Engineer: The target is a Tll0287-like domain-containing protein from Pseudidiomarina.

Target sequence: MKRLILMVFLFSTSVLADDQQRIEQSRHLAMELGQKLSSELMVAMKAEGAVHAISVCNERAPEIAAGLSQNNNARVGRTALRVRNPNNAPTGEHKAVMQYFQARLAKEPNTVPEVLFTASNGEQHYMRAIPMQPQCAACHGSNIAPEVRNAIAQKYPNDQATGFEVGDLRGSFLIRWLAE

Starting nanobody sequence: EVQLVESGGGLVQPGGSLRLSCAASGFTISKSGMSWVRQAPGKGLEWIGRIEDLPLRFYNPSLKSLVTISRDNSKNTLYLQMNSLRAEDTATYYCAKARSDGNTIIFNYSNLDYWGQGTTVTVSS

Backbone model:
Amino acid sequence: MKRLILMVFLFSTSVLADDQQRIEQSRHLAMELGQKLSSELMVAMKAEGAVHAISVCNERAPEIAAGLSQNNNARVGRTALRVRNPNNAPTGEHKAVMQYFQARLAKEPNTVPEVLFTASNGEQHYMRAIPMQPQCAACHGSNIAPEVRNAIAQKYPNDQATGFEVGDLRGSFLIRWLAE
Amino acid sequence: EVQLVESGGGLVQPGGSLRLSCAASGFTISKSGMSWVRQAPGKGLEWIGRIEDLPLRFYNPSLKSLVTISRDNSKNTLYLQMNSLRAEDTATYYCAKARSDGNTIIFNYSNLDYWGQGTTVTVSS
């Protein structure tokens, strides 16, 4: 045990430093994406309400994600088990992580779990849970106004992202760092 | 005191299969993240995979088709099943316990705070 601890110490200090930097970079990008999307949503909601906000998010969310991706040599975005935008559909690895996030949130509701892993294609992927918040209920809850439901159906005819309760896993941030 | 004791290593022919065991004491295996890691002679550590306290398992992509991690909670024991073994799979295999500190999981060997002494697997004709 002592000999193994010494060997692990030498390797662990290098790996821990690189991983911590990648976690911090990814967390910052996820937070920035979330803040920019929330800001766009809030402005749109205030200006013309939830129906207008759906159109604004449909148009702006991909632009914001693309801008962050280009500036950081990474693919910055979101995914979910039940997607509103089909372009955010998860891989099997992402599904496994989100199923874990669901189970963790059910057990410990006030946590925000996050993972860093090497995906099958050699990229490092970061995922951070997005729990359902009370302000999300207008568009993602179980009691959505008819005009909002109609607007969702028009913009997202294959939408799966309703019927959430506060504390449910709404989705996950997904940061994919390109393999070197 | 946390202790991990690997067993089941030995000599195996190429193409063969082997199941390694890791007997845990001083903690409840079903409540912890657990990993297998290996080290070939003269090489660095290679993370094999990890199983969580909740239903999540991740594997090193280069080994994913060759290995399966499982556990028996009633025996407080972790297992590594290895199939289609090759000469490059010759290594010392370690069982390790993940840190239980916060919301962040890193799927490699960086979050592992307790390690066993290892069991040696030799794949040779």
């Amino acid at each position: 045990m002592k000999r193994l601890i010494l060997m692990v110490f030498l390797f662990s200090t290098s790996v821990l430093a690189d991983d911590q930097q990648r976690i911090e970079q990814s967390r910052h990008l996820a937070m920035e994406l979330g803040q920019k999307l929330s800001s766009e949503l809030m402005v749109a909601m205030k200006a013309e309400g939830a129906v207008h906000a759906i159109s604004v998010c449909n148009e702006r969310a991909p632009e914001i994600a693309a801008g962050l991706s280009q500036n950081n040599n990474a693919r910055v975005g979101r995914t979910a088990l039940r997607v509103r935008n089909p372009n955010n559909a998860p891989t099997g690895e992402h599904k496994a992580v989100m199923q874990y996030f669901q189970a963790r949130l059910a057990k410990e509701p006030n946590t925000v779990p996050e993972v860093l892993f090497t995906a099958s294609n050699g990229e490092q992927h970061y995922m951070r849970a997005i729990p359902m918040q009370p302000q999300c209920a207008a568009c993602h809850g179980s009691n959505i106004a008819p005009e909002v439901r109609n607007a969702i159906a028009q913009k997202y005819p294959n939408d799966q992202a309703t019927g959430f309760e506060v504390g449910d896993l709404r989705g996950s941030f997904l940061i994919r760092w390109l393999a070197e | 005191e946390v202790q991990l004791v690997e067993s089941g290593g030995g000599l195996v022919q190429p193409g063969g299969s082997l199941r390694l065991s890791c007997a845990a004491s001083g903690f409840t295996i079903s409540k912890s993240g657990m990993s297998w890691v290996r080290q070939a002679p003269g090489k660095g550590l290679e993370w094999i995979g990890r199983i969580e306290d909740l239903p999540l398992r991740f594997y090193n992509p280069s080994l994913k088709s060759l290995v399966t991690i499982s556990r028996d909670n009633s025996k407080n024991t972790l297992y590594l099943q290895m199939n289609s073994l090759r000469a490059e799979d010759t290594a010392t295999y370690y069982c390790a316990k993940a840190r239980s500190d916060g919301n962040t999981i890193i799927f490699n060997y960086s979050n592992l705070d307790y390690w066993g002494q290892g069991t040696t697997v030799t794949v040779s004709s």

Analyst: Every complex here is modeled, so structures and binding outcomes alike are predictions, not measurements.

Engineer: What is your verdict on D53W in the binder's CDR2: a help, a hindrance, or neither?

Analyst: Neither, by prediction. Binder Asp53 forms a salt bridge with target Arg104, whereas tryptophan lies against Arg104 and Lys107. Binder Gly102 and Asn103 also gain hydrogen bonds to that arginine, perhaps offsetting the lost charge pairing. The starting design remains the parent sequence.

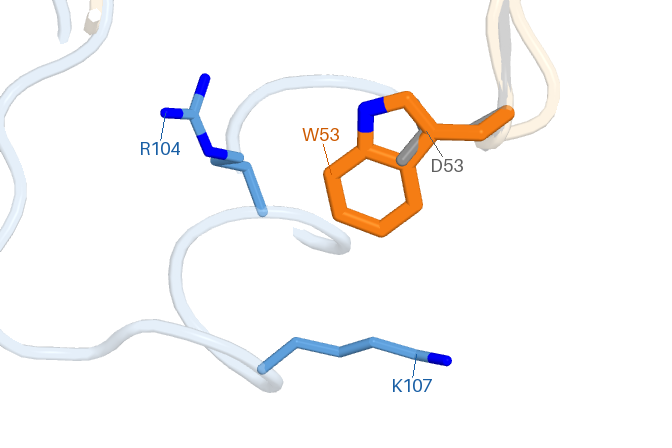
D53W beside target Arg104 and Lys107, with the old side chain gray, the new one orange and target residues blue. Here and below, any dashes link polar atoms that lie close in one sampled model; only those that persist from model to model count as bonds in the text.

Engineer: Is the Y109L variant, in CDR3, worse at binding than the parent sequence?

Analyst: No, it is predicted to be better. The tyrosine rests on target Val15, while the smaller leucine has no lasting contact with the target, so the contacts do not explain the gain. Y109L joins the parent sequence.

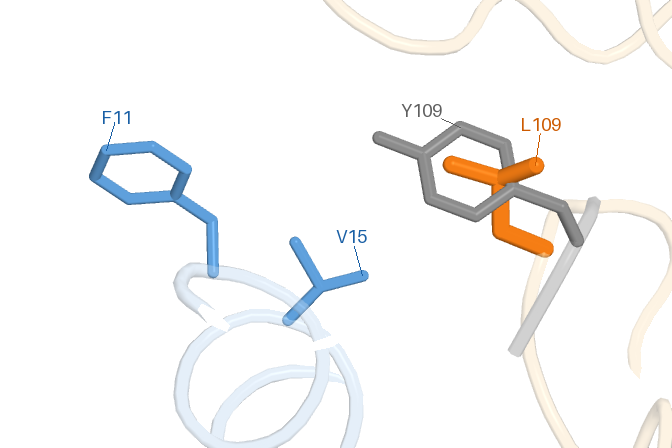
Y109L with target Phe11 and Val15.

Engineer: Quick check on N103W in CDR3: gain, loss, or wash?

Analyst: A computed wash, so it is not kept. Asparagine touches target Thr111 and Val112; tryptophan spreads across Arg104, Glu108, Thr111 and Pro113. Both make a backbone hydrogen bond with target Glu114, which may matter more than side-chain coverage.

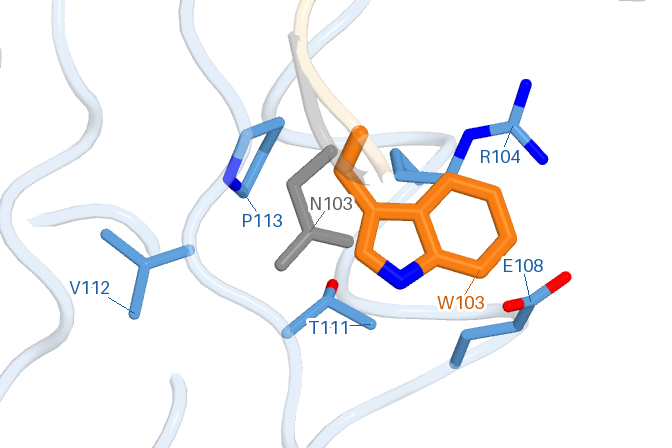
N103W with target Arg104, Glu108, Thr111, Val112 and Pro113.

Engineer: Is N103T a gain-of-affinity substitution?

Analyst: No, predicted affinity is about the same. Threonine gives up target Val112 but keeps the Thr111 contact and the backbone bond to Glu114. This position seems to accept both small and bulky side chains, and the parent sequence keeps Asn103.

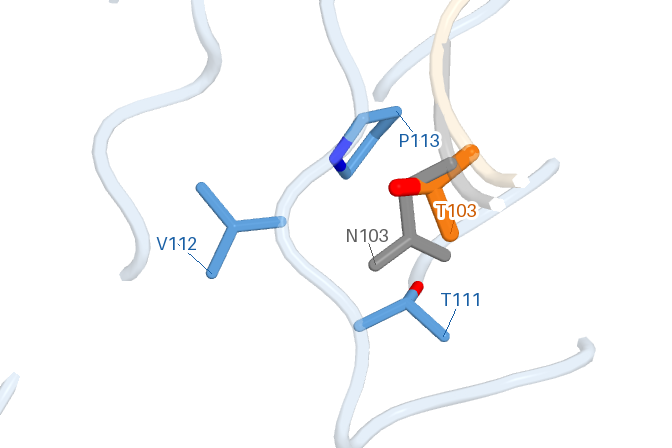
N103T with target Thr111, Val112 and Pro113.

Engineer: Does the F58W variant, in CDR2, retain less affinity than the parent sequence?

Analyst: No, it is expected to retain about as much. Either aromatic side chain sits against target Glu93, Val97 and Phe117, so the larger ring system finds no new partner. Binder Phe58 stays.

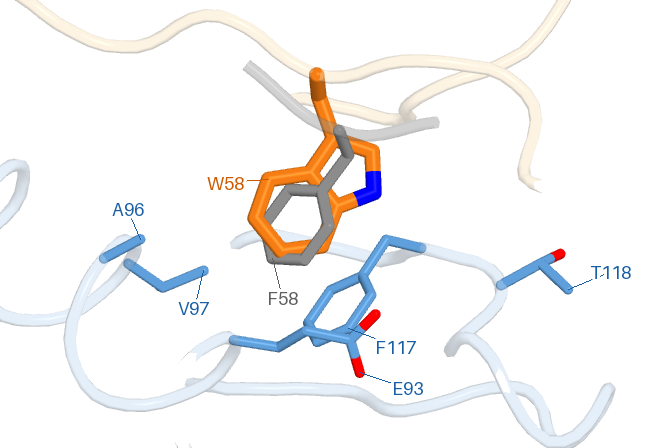
F58W with target Glu93, Val97 and Phe117.

Engineer: Does T104N in CDR3 weaken or strengthen binding?

Analyst: It weakens predicted binding greatly. Threonine nestles against target Ile23 and Glu114 and hydrogen-bonds to the latter, whereas asparagine only grazes those residues, Gln20 and Arg27. The binder shifts, and its Asn108 loses a hydrogen bond to target Asp19. Threonine's compact pairing of methyl and hydroxyl probably fits in a way that polarity alone cannot reproduce. Binder Thr104 stays.

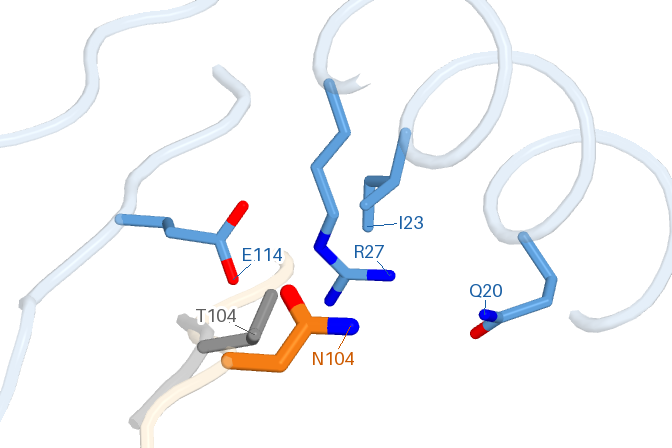
T104N with target Gln20, Ile23, Arg27 and Glu114.

Engineer: Is I105D, also in CDR3, a help, a hindrance, or neither?

Analyst: A severe hindrance in the predictions, and it is dropped. Isoleucine leans on target Tyr100 while its backbone hydrogen-bonds with those of Glu114 and Leu116. The aspartate variant cannot be placed reliably, so its contacts are unknown. A plausible cause is the cost of burying a negative charge near target Glu114.

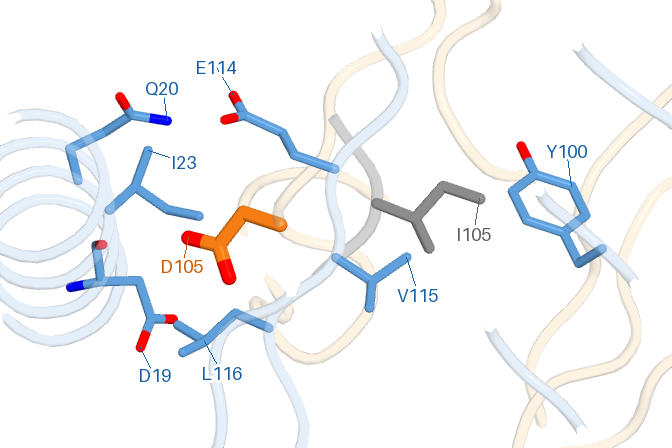
I105D laid onto the earlier design's pose, with target Tyr100, Glu114, Val115 and Leu116.

Engineer: Is the L56Y variant, in CDR2, worse at binding than the parent sequence?

Analyst: Yes, it is modeled as worse. Leucine contacts Ala96 and Tyr100 on a target helix, while tyrosine sits farther along, against Gln99, Tyr100 and Ala103. The binder moves: its Glu52 gains bonds to target Tyr100 and Arg104, but its Phe58 loses target Glu93 and Phe117. The bigger ring may push the neighboring residues out of place. Binder Leu56 stays.

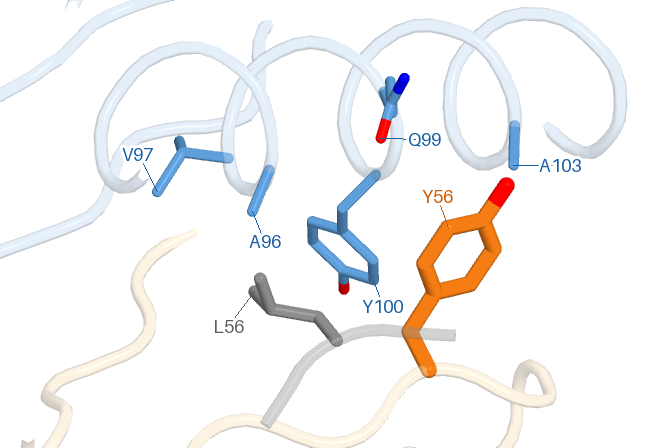
L56Y with target Ala96, Gln99, Tyr100 and Ala103.

Engineer: Quick check on I105V: gain, loss, or wash?

Analyst: A predicted gain. Valine preserves the backbone bonds to target Glu114 and Leu116 but gives up isoleucine's contact with Tyr100, which binder Glu52 now touches. Valine is still nonpolar, branched and suited to a strand, and being shorter may let the surfaces settle together. I105V joins Y109L in the parent sequence.

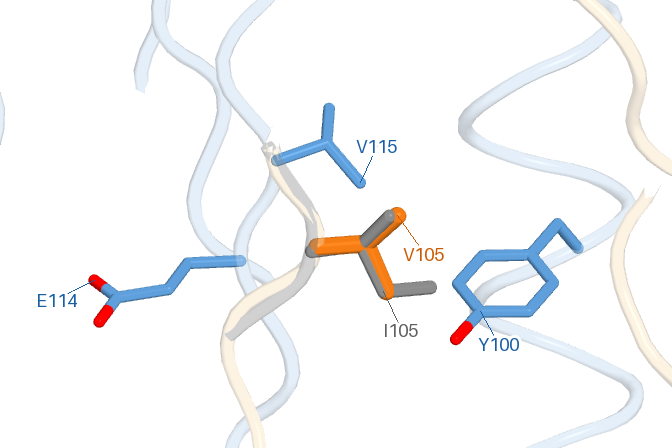
I105V with target Tyr100, Glu114 and Val115.

Engineer: Is L56R a gain-of-affinity substitution?

Analyst: No, it sharply reduces predicted affinity and is set aside. In the current parent sequence, Leu56 lies against target Ala96, Val97 and Tyr100; with arginine, no dependable arrangement of the complex emerges. Taken with the tyrosine result, this suggests that the largely nonpolar patch prefers a medium-sized hydrophobic side chain.

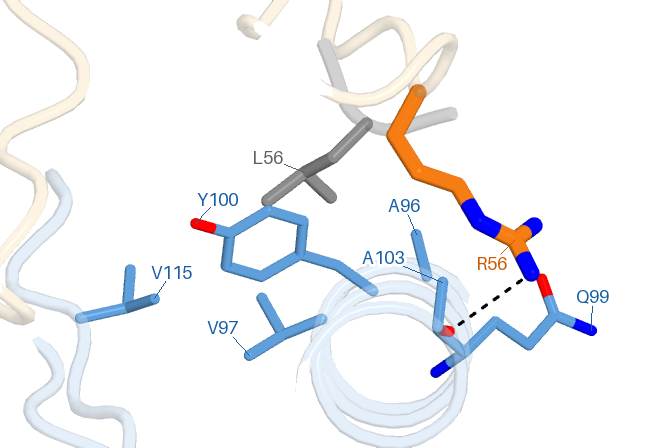
L56R with target Ala96, Val97, Tyr100 and Ala103.

Engineer: Does the G102P variant, in CDR3, retain less affinity than the parent sequence?

Analyst: No, it is predicted to hold more. Glycine has no consistent partner, while proline rests on target Thr111. Binder Asn103 leaves that threonine and hydrogen-bonds to the backbone of target Val112. Binder Leu109 also reaches target Val15, although binder Thr104 loses target Ile23. Proline restricts the backbone and may hold the loop in a useful shape. G102P is carried forward.

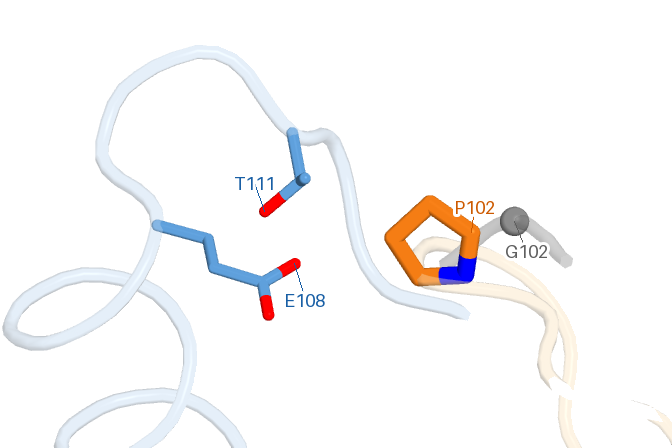
G102P with target Glu108 and Thr111, the old binder laid onto the new pose.

Engineer: Does F58Y weaken or strengthen binding?

Analyst: Neither; computed binding is roughly steady. Tyrosine still contacts target Glu93 and Phe117, exchanges Val97 for Thr118, and adds hydrogen bonds to Glu93 and the Thr118 backbone. Those bonds may only repay the cost of taking the hydroxyl out of water. The parent sequence keeps Phe58.

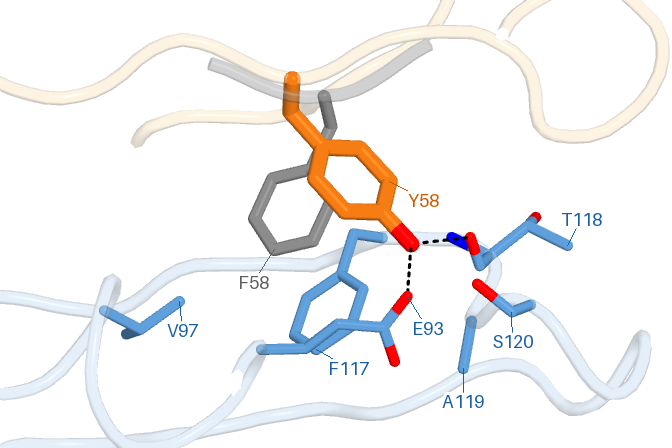
F58Y with target Glu93, Val97, Phe117 and Thr118.

Engineer: What is your verdict on D53W in the current parent sequence: a help, a hindrance, or neither?

Analyst: A predicted hindrance, so it is not adopted. Binder Asp53 now forms salt bridges with target Lys107 as well as Arg104, and tryptophan replaces them with packing against Arg104 and Glu108. Despite some new contacts nearby, binder Asn103 loses its bond to target Val112. The fuller charge pairing may explain why a previously neutral substitution now has a cost.

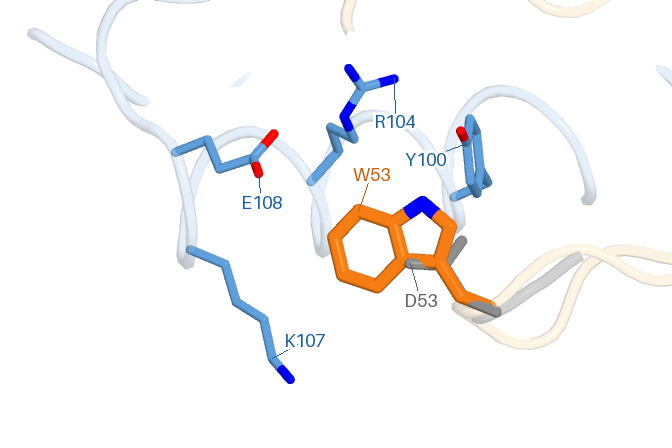
D53W with target Tyr100, Arg104, Lys107 and Glu108.

Engineer: Is the F58L variant worse at binding than the parent sequence?

Analyst: No, it is modeled as about equivalent. Leucine keeps target Phe117 but loses Glu93 and Val97, while binder Lys64 gains a salt bridge to that glutamate. An aromatic ring seems optional here. The parent sequence is unchanged.

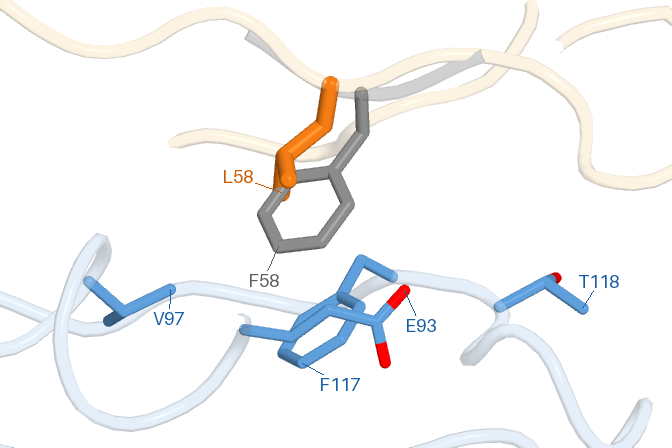
F58L with target Glu93, Val97, Phe117 and Thr118.

Engineer: And T104K: gain, loss, or wash?

Analyst: A large predicted loss. Lysine touches target Ile23 and Glu114 and hydrogen-bonds to Gln20, but it lacks threonine's hydrogen bond to Glu114 and forms no salt bridge in its place. Asparagine lacks that bond too, which suggests that a precisely placed hydroxyl matters more than opposite charge. Binder Thr104 stays.

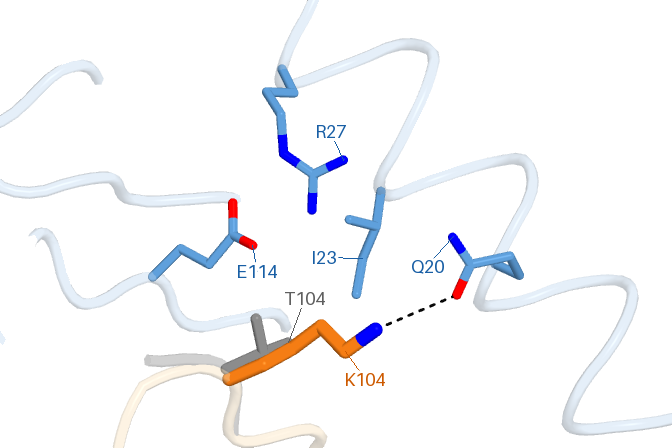
T104K with target Gln20, Ile23, Arg27 and Glu114.

Engineer: Is V105I a gain-of-affinity substitution?

Analyst: No, it reduces predicted affinity. Isoleucine regains target Tyr100 and makes the same backbone bonds to Glu114 and Leu116, so the contacts alone do not explain the loss. The result agrees with the earlier comparison, and the extra carbon may crowd the interface. Binder Val105 stays.

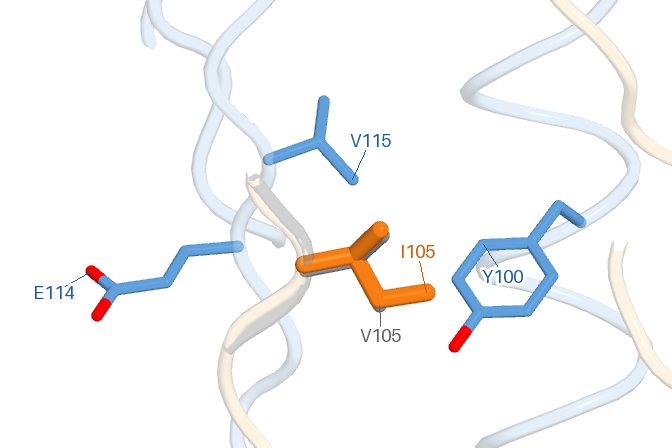
V105I with target Tyr100, Glu114 and Val115.

Engineer: Which design comes out best overall?

Analyst: The one carrying G102P, I105V and Y109L. It is predicted to bind far better than the starting design, and its interface is modeled with confidence.

Final sequence: EVQLVESGGGLVQPGGSLRLSCAASGFTISKSGMSWVRQAPGKGLEWIGRIEDLPLRFYNPSLKSLVTISRDNSKNTLYLQMNSLRAEDTATYYCAKARSDPNTVIFNLSNLDYWGQGTTVTVSS

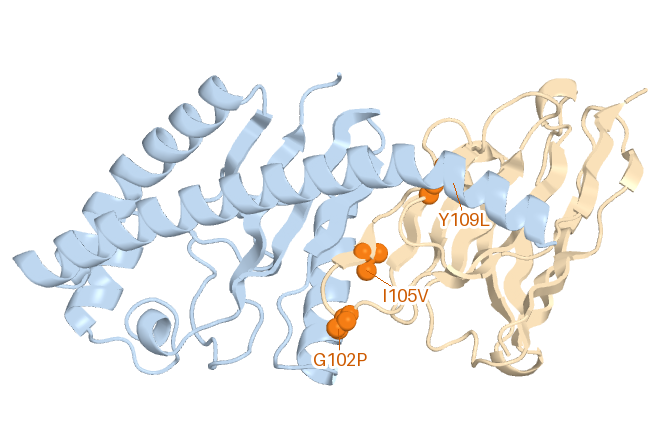
The whole final complex, with the target pale blue, the binder pale orange and the side chains that differ from the start as orange spheres.

Engineer: What does this target want from a binder?

Analyst: The predictions favor a CDR3 that pairs like a strand with target Glu114 and Leu116, through the backbones of binder residues 103, 105 and 107. Along that binder loop they prefer proline to glycine at 102, a threonine at 104 that hydrogen-bonds to target Glu114, and a small, branched, nonpolar valine at 105. Leucine does better than tyrosine at 109, for unclear reasons.

In CDR2, they favor Leu56 against the nonpolar patch on the target helix, and Asp53 facing target Arg104 and Lys107. Binder Phe107 also covers target Val115 and Phe117, and binder Asn108 and Ser110 hydrogen-bond to target Asp19, though no variant tests those positions. Binder positions 58 and 103 tolerate every replacement tried, with no gain from added contacts.

The predictions argue against aspartate or the larger isoleucine at binder position 105, arginine or tyrosine at 56, asparagine or lysine at 104, and tryptophan at 53 once the aspartate there pairs with both basic residues. Overall, they favor compact side chains that preserve the backbone pairing over bulkier ones that merely touch more of the target.